Scientist: This site on a Bacillota spore coat protein is helical, with greasy side chains interspersed among amides and charges. How can an antibody Fv cover the former while giving the latter partners?

The target is: MNNQGLAIHEKAELHEMLVFKTNCLNKSQVAQNMVQDTQLKSLLQQDVQASKQSITTLQGLLNQ

The starting design is: VH: QVQLVQSGAEVKKPGASVKVSCKVSGYTVGNLYTHWVRQAPGKGLEWMGGFNSDVDVEIYAQKFQGRVTMTEDTSTDTAYMELSSLRSEDTAVYYCATPDPESGSIFTMDPWGRGTLVTVSS VL: QSALTQPPSASGSPGQSVTISCTGTSSDIGGYSYVSWYQQHPGKAPKLMIYEDSKRPSGVPDRFSGSKSGNTASLTVSGLQAEDEADYYCSSYDFHVPEFVFGTGTKVTVL

The two are predicted to dock like this:
């Protein structure tokens, strides 16, 4: 039998990642509003975009 | 600085639905994660769910799965919680809350709205 | 829904200390979750007192302190004042359900 879905422990591990990545995303978005340095603000914007992509991928895997 | 303004009290009959709104102001990068918590008269706090509209992350408490829908209109910075198939034990004050605006931690709920009383009369 | 276990009440005289326990399991407090603590006065929305187990938000006096060990988190209110009379709730994320959960609540009375 090929994999018809994620095992229970795999779903739990991916859900933990989703929660912590969502937390990191929220913290980064808050930090963007507070940071004045242009280079740091640019790095935070890149981190926010990468985090959004990762979260979307994780949600796709969890909803399979 | 961040303020949550909730819709007014509602009286509903059993079997109806209610949609509570929560307008977030003072926070211009869309409301990132909104918690919904209720409190029946004389009872403790009960988490209902949380929703981040930017990435469509939604987590509903098991007790409310199938009855609750949480959404957000980013053009008005307004979060919504809709609870269907109401019964008398759903009589409660319904709160929205967002993560602490200094830390951004979704493990926090601060500030809170003032609450919306929903009364389900039998 | 599981709730985190708190004593239903605690009391102290002005100037004393009160410690409230919040007991969960390895899937929530004893796992990877951060613990937060909330104070609620009658008729009011809750207010965040402690986050990430032991940190205080701006404006919360340093007489409020939090800690966590194993499956138990604790809130200590030292130098107890009349305004500290309120209900107190802990919160955690349960990674196995999954969902956020609140404690059962503790009514603190200042004698």
């Amino acid at each position: 039998m090929n994999n018809q879905g994620l095992a229970i422990h795999e779903k739990a591990e991916l859900h933990e990642m989703l929660v912590f990545k969502t937390n990191c995303l929220n913290k980064s978005q808050v930090a963007q509003n507070m940071v004045q340095d242009t280079q740091l603000k640019s790095l935070l914007q890149q981190d926010v975009q990468a985090s959004k992509q990762s979260i979307t991928t994780l949600q796709g895997l969890l909803n399979q | 600085q961040v303020q949550l303004v909730q819709s007014g009290a509602e009286v509903k009959k059993p079997g109806a639905s209610v949609k509570v709104s929560c307008k977030v102001s003072g926070y211009t990068v869309g409301n990132l994660y909104t918690h919904w918590v209720r409190q029946a008269p004389g009872k403790g706090l009960e988490w209902m769910g949380g929703f981040n509209s930017d990435v469509d992350v939604e987590i509903y408490a098991q007790k409310f799965q199938g009855r609750v829908t949480m959404t957000e209109d980013t053009s008005t910075d307004t979060a919504y919680m809709e609870l269907s198939s109401l019964r008398s034990e759903d009589t409660a004050v319904y709160y929205c809350a967002t993560p602490d605006p200094e830390s951004g931690s979704i493990f926090t709920m601060d500030p809170w709205g003032r609450g919306t009383l929903v009364t389900v009369s039998s | 829904q599981s709730a985190l276990t708190q004593p239903p009440s605690a009391s102290g005289s002005p100037g004393q200390s009160v410690t409230i326990s919040c007991t969960g399991t390895s899937s929530d407090i004893g796992g990877y979750s951060y613990v937060s603590w909330y104070q609620q006065h009658p008729g009011k929305a809750p207010k965040l007192m402690i986050y990430e187990d032991s940190k205080r938000p701006s404006g919360v006096p340093d007489r409020f302190s939090g800690s966590k060990s194993g499956n138990t988190a604790s809130l200590t209110v030292s130098g107890l004042q009349a305004e500290d009379e309120a209900d107190y709730y802990c919160s955690s994320y349960d990674f196995h359900v999954p969902e956020f959960v609140f404690g059962t609540g503790t009514k603190v009375t200042v004698l």

Colleague: Every structure and binding effect here comes from computational modelling, not measurement. H: and L: mark the antibody's heavy and light chains, each numbered sequentially; unprefixed residues belong to the target. Each step is compared with the working design, the best so far.

Scientist: What happens with H:Y33→S/L:P98→S?

Colleague: There is a large predicted loss. H:Y33 in CDR-H1 rests against T22, and L:P98 in CDR-L3 against H15. The serines probably offer too little surface, but no reliable pose emerges to check.

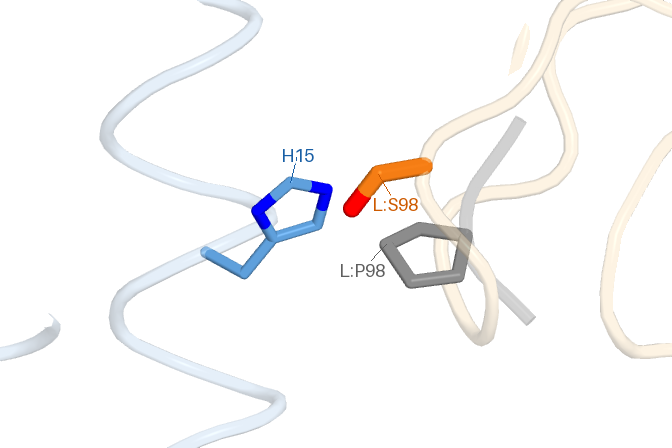
L:P98→S near H15, with the old side chain gray, the new one orange and target residues blue. These views use one predicted model apiece and draw its polar contacts as dashes; the description keeps to bonds found in a majority of the models.

Scientist: And H:S103→N, in CDR-H3?

Colleague: Predicted binding is essentially unchanged. Serine makes a backbone hydrogen bond with K27, whereas asparagine only grazes it, so that bond may matter little. The serine stays.

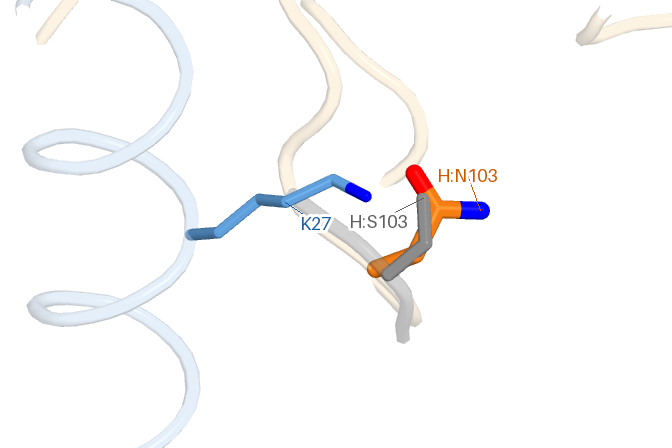
H:S103→N beside K27.

Scientist: What about H:N31→Q/H:N52→L?

Colleague: The modelled interface improves, and this becomes the working design. H:Q31 lies against Q29 with a backbone hydrogen bond, where asparagine had no stable contact. In CDR-H2, H:N52 only brushed T22, while leucine meets L25, a natural hydrophobic pairing. H:Y27 gains contact with N33, and H:Y33 and H:V55 gain backbone bonds with N26 and Q59, though H:D54 loses its bond to Q29. Either replacement could be responsible.

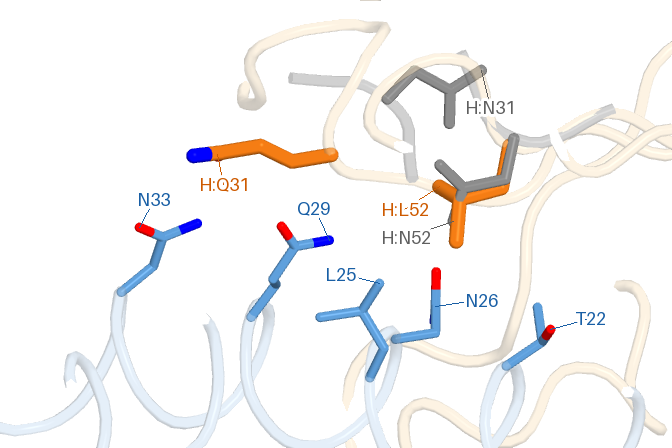
H:N31→Q/H:N52→L near T22, L25, N26, Q29 and N33, with the old binder overlaid on the new pose.

Scientist: How does H:P101→F fare?

Colleague: The prediction hardly moves, so proline remains. Both residues merely skim V30 and M34; a bigger hydrophobic group apparently adds little unless it settles against the target.

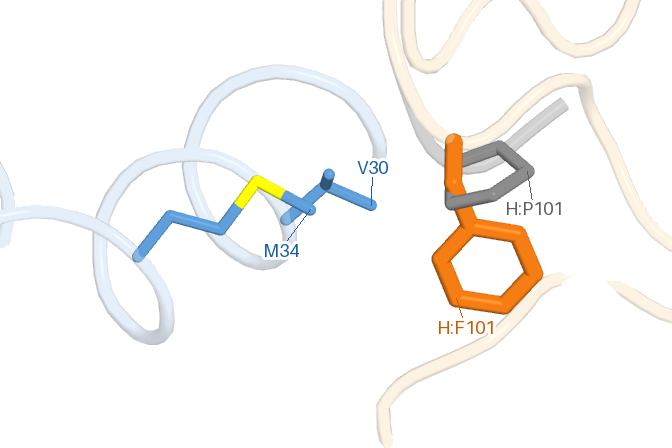
H:P101→F near V30 and M34.

Scientist: Then H:D56→T/H:G104→S/L:Y34→E?

Colleague: Predicted binding is weaker. H:T56 gains a backbone bond with Q59, H:Q31 bonds to N33, and H:S104 keeps the backbone bond with N26 while adding contact with K27 and V30. L:E34 grazes N23, where tyrosine grazed F20. Trading a ring for a charge near F20 may cost something, but the contacts don't explain the loss.

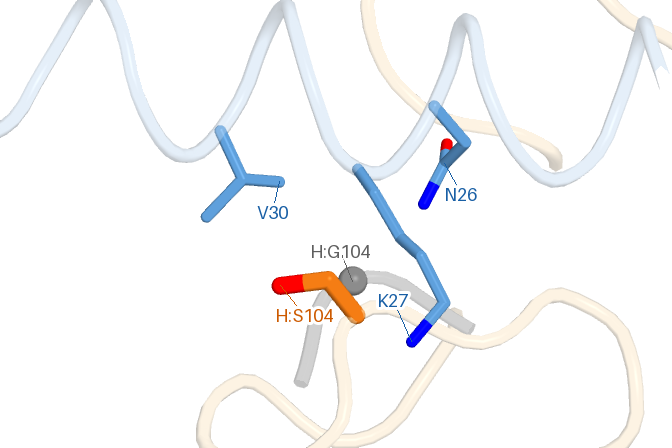
H:G104→S among N26, K27 and V30.

Scientist: What follows from H:Y27→V/L:Y93→D?

Colleague: The modelled interface deteriorates sharply. H:Y27 covered V30 and N33, while L:Y93 covered H15 and V19 and hydrogen-bonded to H15. Neither shorter residue holds a contact, and the pose shifts. The tyrosines plausibly steady opposite ends of the site.

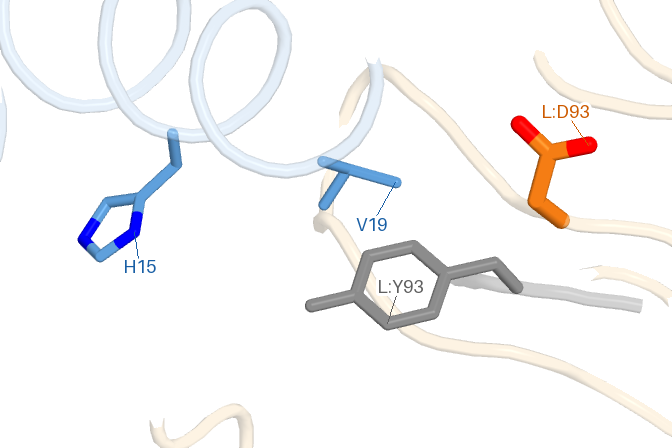
L:Y93→D near H15 and V19.

Scientist: And H:Y33→L/H:F107→L?

Colleague: That brings a large predicted loss. H:L33 keeps the backbone bond with N26 but loses T22. H:F107 lay against F20 and N23; leucine scarcely reaches N23. The pose moves, and H:Q31 leaves Q29. Hydrophobicity alone seems insufficient to replace this pair of broad rings.

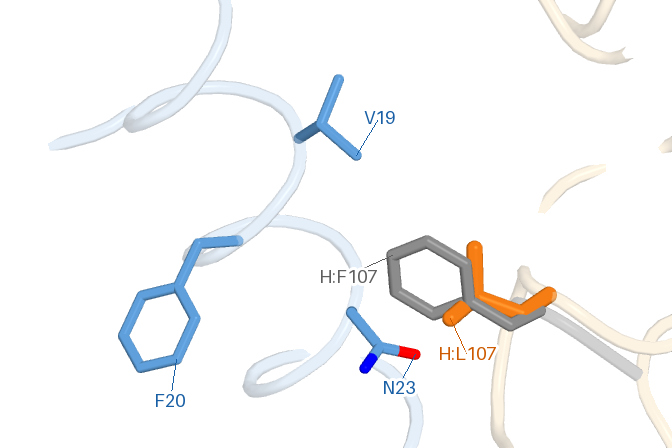
H:F107→L near V19, F20 and N23.

Scientist: What does H:V55→E/H:G104→H/H:S105→Y do?

Colleague: Predicted binding is much weaker, with no dependable pose. H:V55 nestled among L25, K52 and I55, a largely greasy spot where a carboxylate could be costly. H:G104 and H:S105 hydrogen-bonded with N26 and N23, and rings might crowd that close approach.

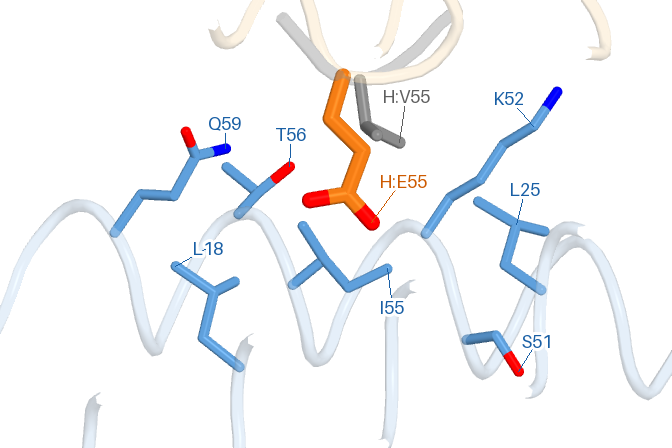
H:V55→E near L18, L25, S51, K52, I55, T56 and Q59, with the variant overlaid on the earlier pose.

Scientist: How about H:D54→Y/H:G104→S/L:Y34→R?

Colleague: The predicted loss is large. H:Y54 touches K52 but cannot reproduce aspartate's salt bridge. H:S104 meets K27 and V30, this time without the N26 bond, and L:R34 finds no steady partner. H:Q31 also loses Q29. The missing charge pair is one plausible cause among several.

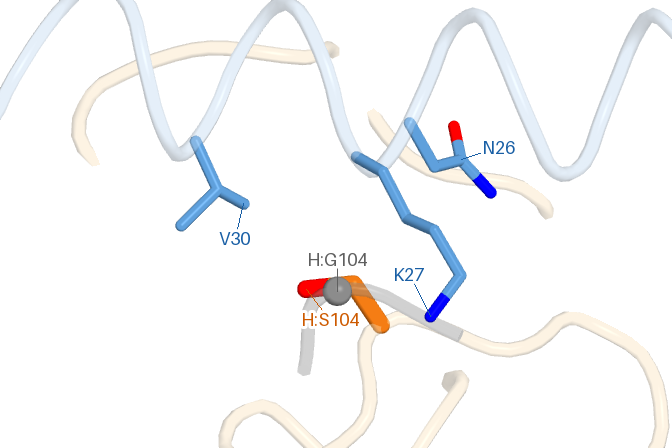
H:G104→S beside N26, K27 and V30.

Scientist: And H:Q31→S/H:L52→N/H:S105→T?

Colleague: The modelled interface deteriorates badly, leaving no trustworthy pose. The replacements remove the side chains lying on Q29 and L25 and add a branch to the serine that bonded to N23. Since the starting design accommodated H:N52, that reversal alone seems an unlikely explanation.

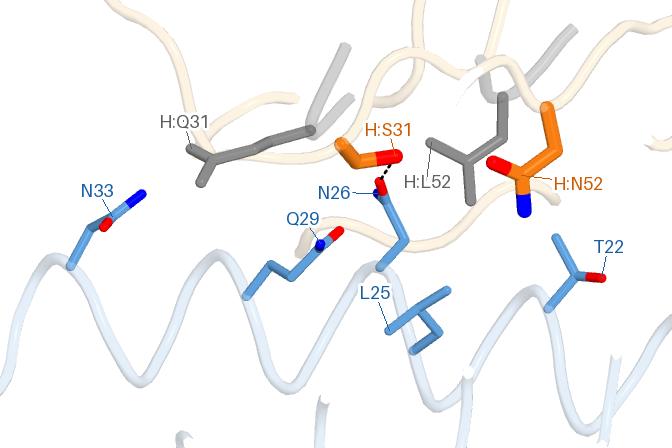
H:Q31→S/H:L52→N near T22, L25, N26, Q29 and N33.

Scientist: What comes of H:L32→P?

Colleague: Predicted binding becomes far weaker. Leucine only brushed N26 and V30, and proline still brushes N26. Yet H:Q31 loses Q29 and H:Y27 loses N33, despite new bonds from H:D54 and H:D56. Proline restricts the backbone and lacks an amide hydrogen, so it probably distorts CDR-H1.

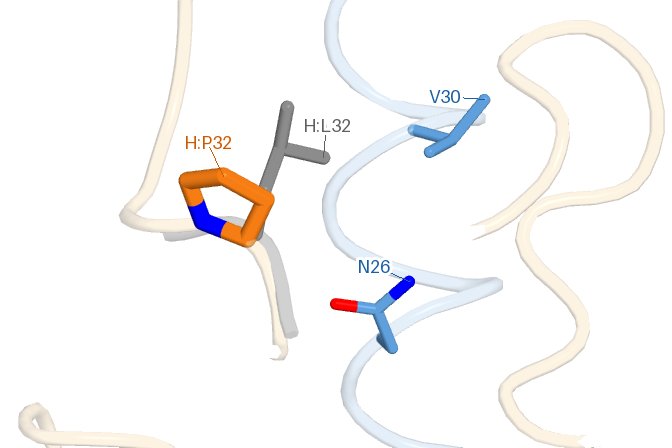
H:L32→P near N26 and V30.

Scientist: What about L:G31→R, in CDR-L1?

Colleague: It gives a predicted gain and joins the working design. Glycine had no lasting contact, whereas arginine forms a salt bridge with E16, and neighbouring L:Y32 now hydrogen-bonds to the same glutamate. Satisfying that charge apparently outweighs some lost packing against H15, V19 and F20.

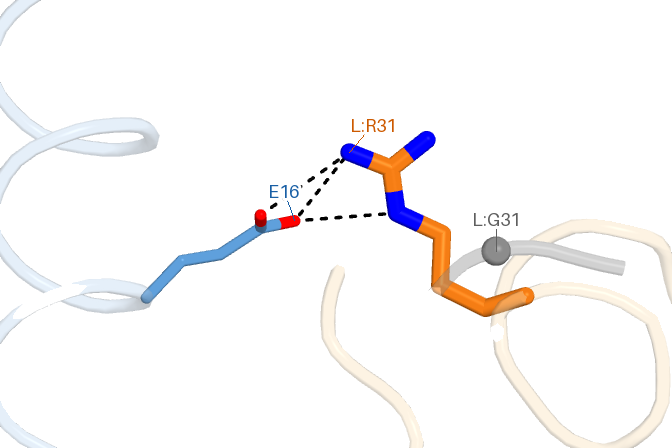
L:G31→R beside E16.

Scientist: Then H:I106→L/L:Y93→W?

Colleague: The modelled interface deteriorates greatly. H:L106 preserves isoleucine's contacts with T22, N23 and N26. L:W93 still covers V19 but, lacking tyrosine's hydroxyl, loses the H15 bond. H:Y33 also slips off T22, and H:Y27 off N33. Either change in shape might unsettle the fit.

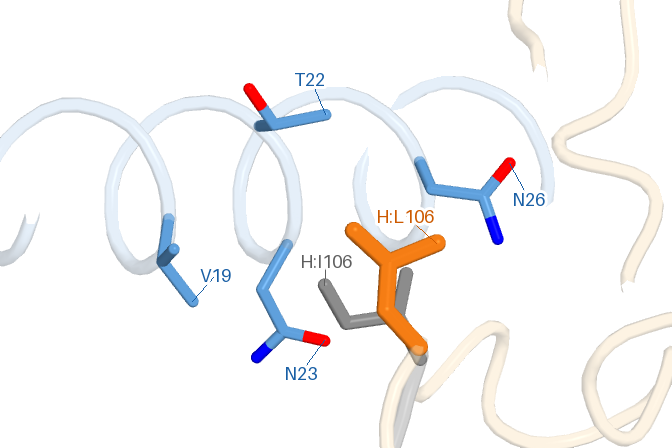
H:I106→L among V19, T22, N23 and N26.

Scientist: How does H:Y33→Q/H:I59→T/L:F95→Y turn out?

Colleague: It is a large predicted loss. H:Q33 retains the backbone bond with N26 but gives up T22, as leucine did. H:T59 loses isoleucine's faint contact with H15 and V19, and L:Y95 keeps E16 while trading F20 for V19. Losing the ring at H:Y33 is a recurring suspect, though never isolated.

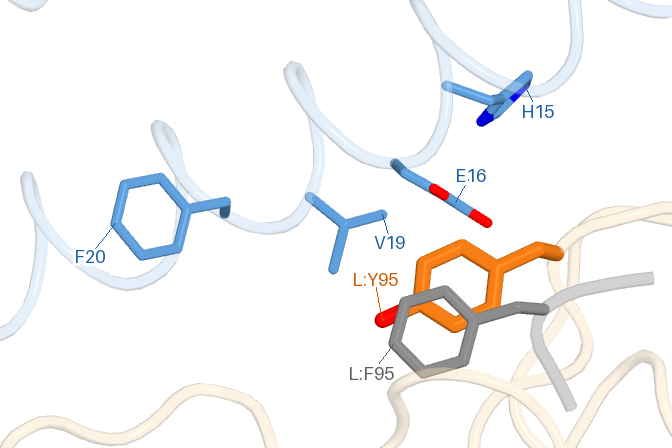
L:F95→Y near H15, E16, V19 and F20.

Scientist: And H:D56→N/H:P99→A/L:F95→P?

Colleague: Predicted binding weakens. The heavy-chain positions remain marginal, grazing Q59 and N26 respectively. L:P95 keeps E16 but misses F20, which may reflect the absent aromatic surface. H:Y27 also exchanges its packing for a hydrogen bond to N33, so the cause could be shared.

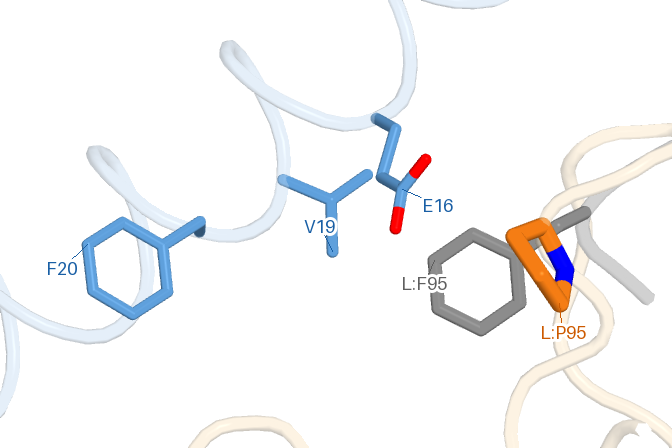
L:F95→P near E16, V19 and F20.

Scientist: What happens with H:Y27→Q/H:I106→T/L:Y32→H?

Colleague: The modelled interface deteriorates steeply. H:T106 keeps isoleucine's contacts and adds a hydrogen bond to N23. However, H:Q27 loses V30 and only skims N33, while L:H32 loses the E16 bond and most of its hold on F20. An extra polar bond seemingly cannot offset the lost coverage.

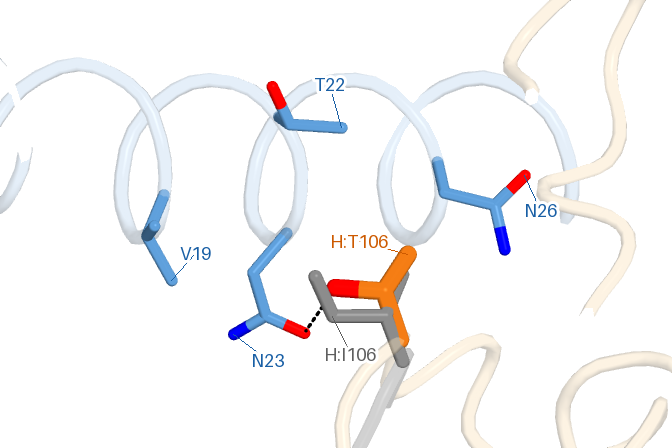
H:I106→T among V19, T22, N23 and N26.

Scientist: What about L:Y32→I/L:Y34→S/L:Y93→G?

Colleague: Predicted binding is far weaker. These tyrosines together engaged H15, E16, V19 and F20, and none of the replacements keeps a steady contact. L:H96 picks up a bond to E16, but the L:R31 salt bridge disappears. The light chain appears to lose much of its footing.

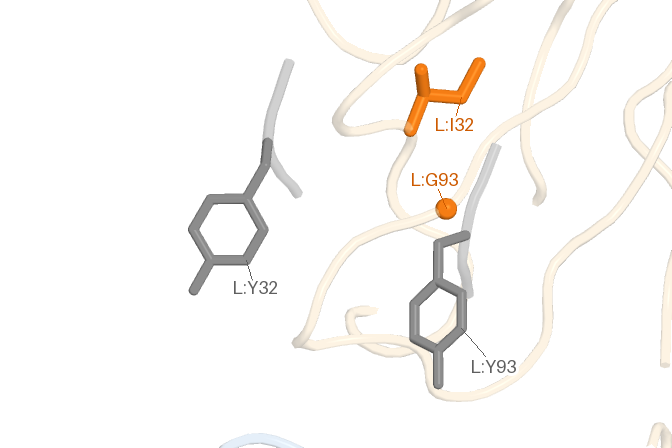
L:Y32→I and L:Y93→G, with the old binder overlaid on the new pose and no target residue near enough to draw.

Scientist: And H:E58→K/L:Y34→L/L:P98→K?

Colleague: The modelled interface improves, and the working design takes all three. L:L34 lies on F20 as tyrosine did, and L:K98 on H15 as proline did, perhaps using its hydrocarbon stem. Neither H:E58 nor H:K58 holds a target contact. H:F107 regains F20 and L:F95 regains V19, suggesting a snugger hydrophobic patch, although no single replacement can be credited.

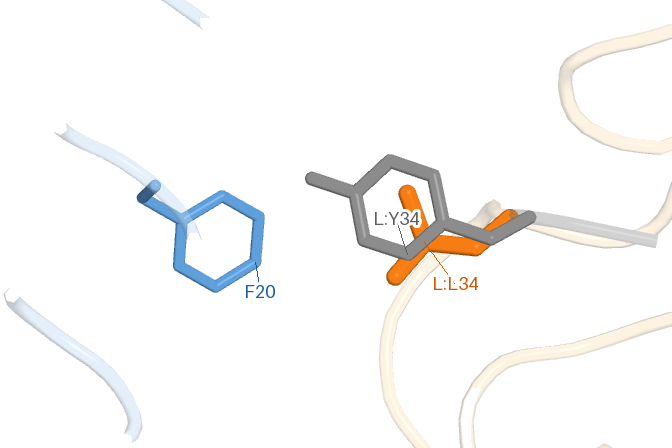
L:Y34→L beside F20.

Scientist: Which design comes out best overall?

Colleague: That one, carrying H:N31→Q/H:N52→L/H:E58→K/L:G31→R/L:Y34→L/L:P98→K. Its predicted binding is much stronger than the starting design's, and its interface is modelled with confidence.

Its sequence is: VH: QVQLVQSGAEVKKPGASVKVSCKVSGYTVGQLYTHWVRQAPGKGLEWMGGFLSDVDVKIYAQKFQGRVTMTEDTSTDTAYMELSSLRSEDTAVYYCATPDPESGSIFTMDPWGRGTLVTVSS VL: QSALTQPPSASGSPGQSVTISCTGTSSDIGRYSLVSWYQQHPGKAPKLMIYEDSKRPSGVPDRFSGSKSGNTASLTVSGLQAEDEADYYCSSYDFHVKEFVFGTGTKVTVL

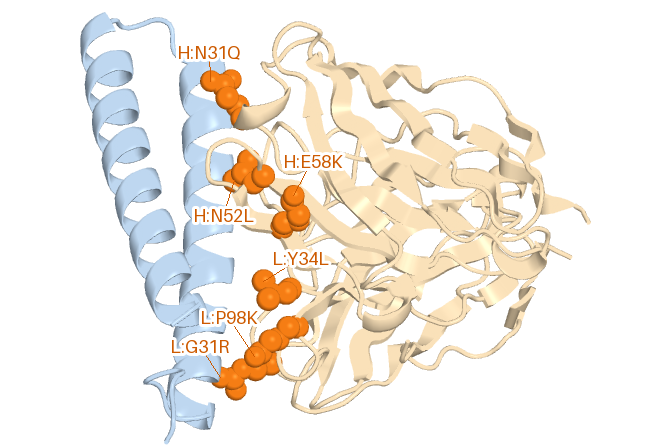
The whole final complex, with the target pale blue, the binder pale orange and side chains differing from the start as orange spheres.

Scientist: So what does this target want from a binder?

Colleague: The predictions favor broad nonpolar coverage with charge partners at the edges. Around V19 and F20, they favor rings at H:F107, L:F95 and L:Y32, plus a hydrophobic side chain such as L:L34. L:Y93 supplies both a ring and a hydrogen bond for H15. Along the helix, H:I106 covers T22, N23 and N26, H:Y33 covers T22, and H:Y27 covers V30 and N33. Aliphatic H:L52 and H:V55 suit L25, while H:Q31 meets Q29. Positive L:R31 pairs with E16, and negative H:D54 with K52.

They argue against proline at H:L32, and less directly against shrinking the contacting rings, putting charges beside the greasy patches, or crowding H:G104 and H:S105. Those latter cautions come from combined replacements, so they say less about any one position.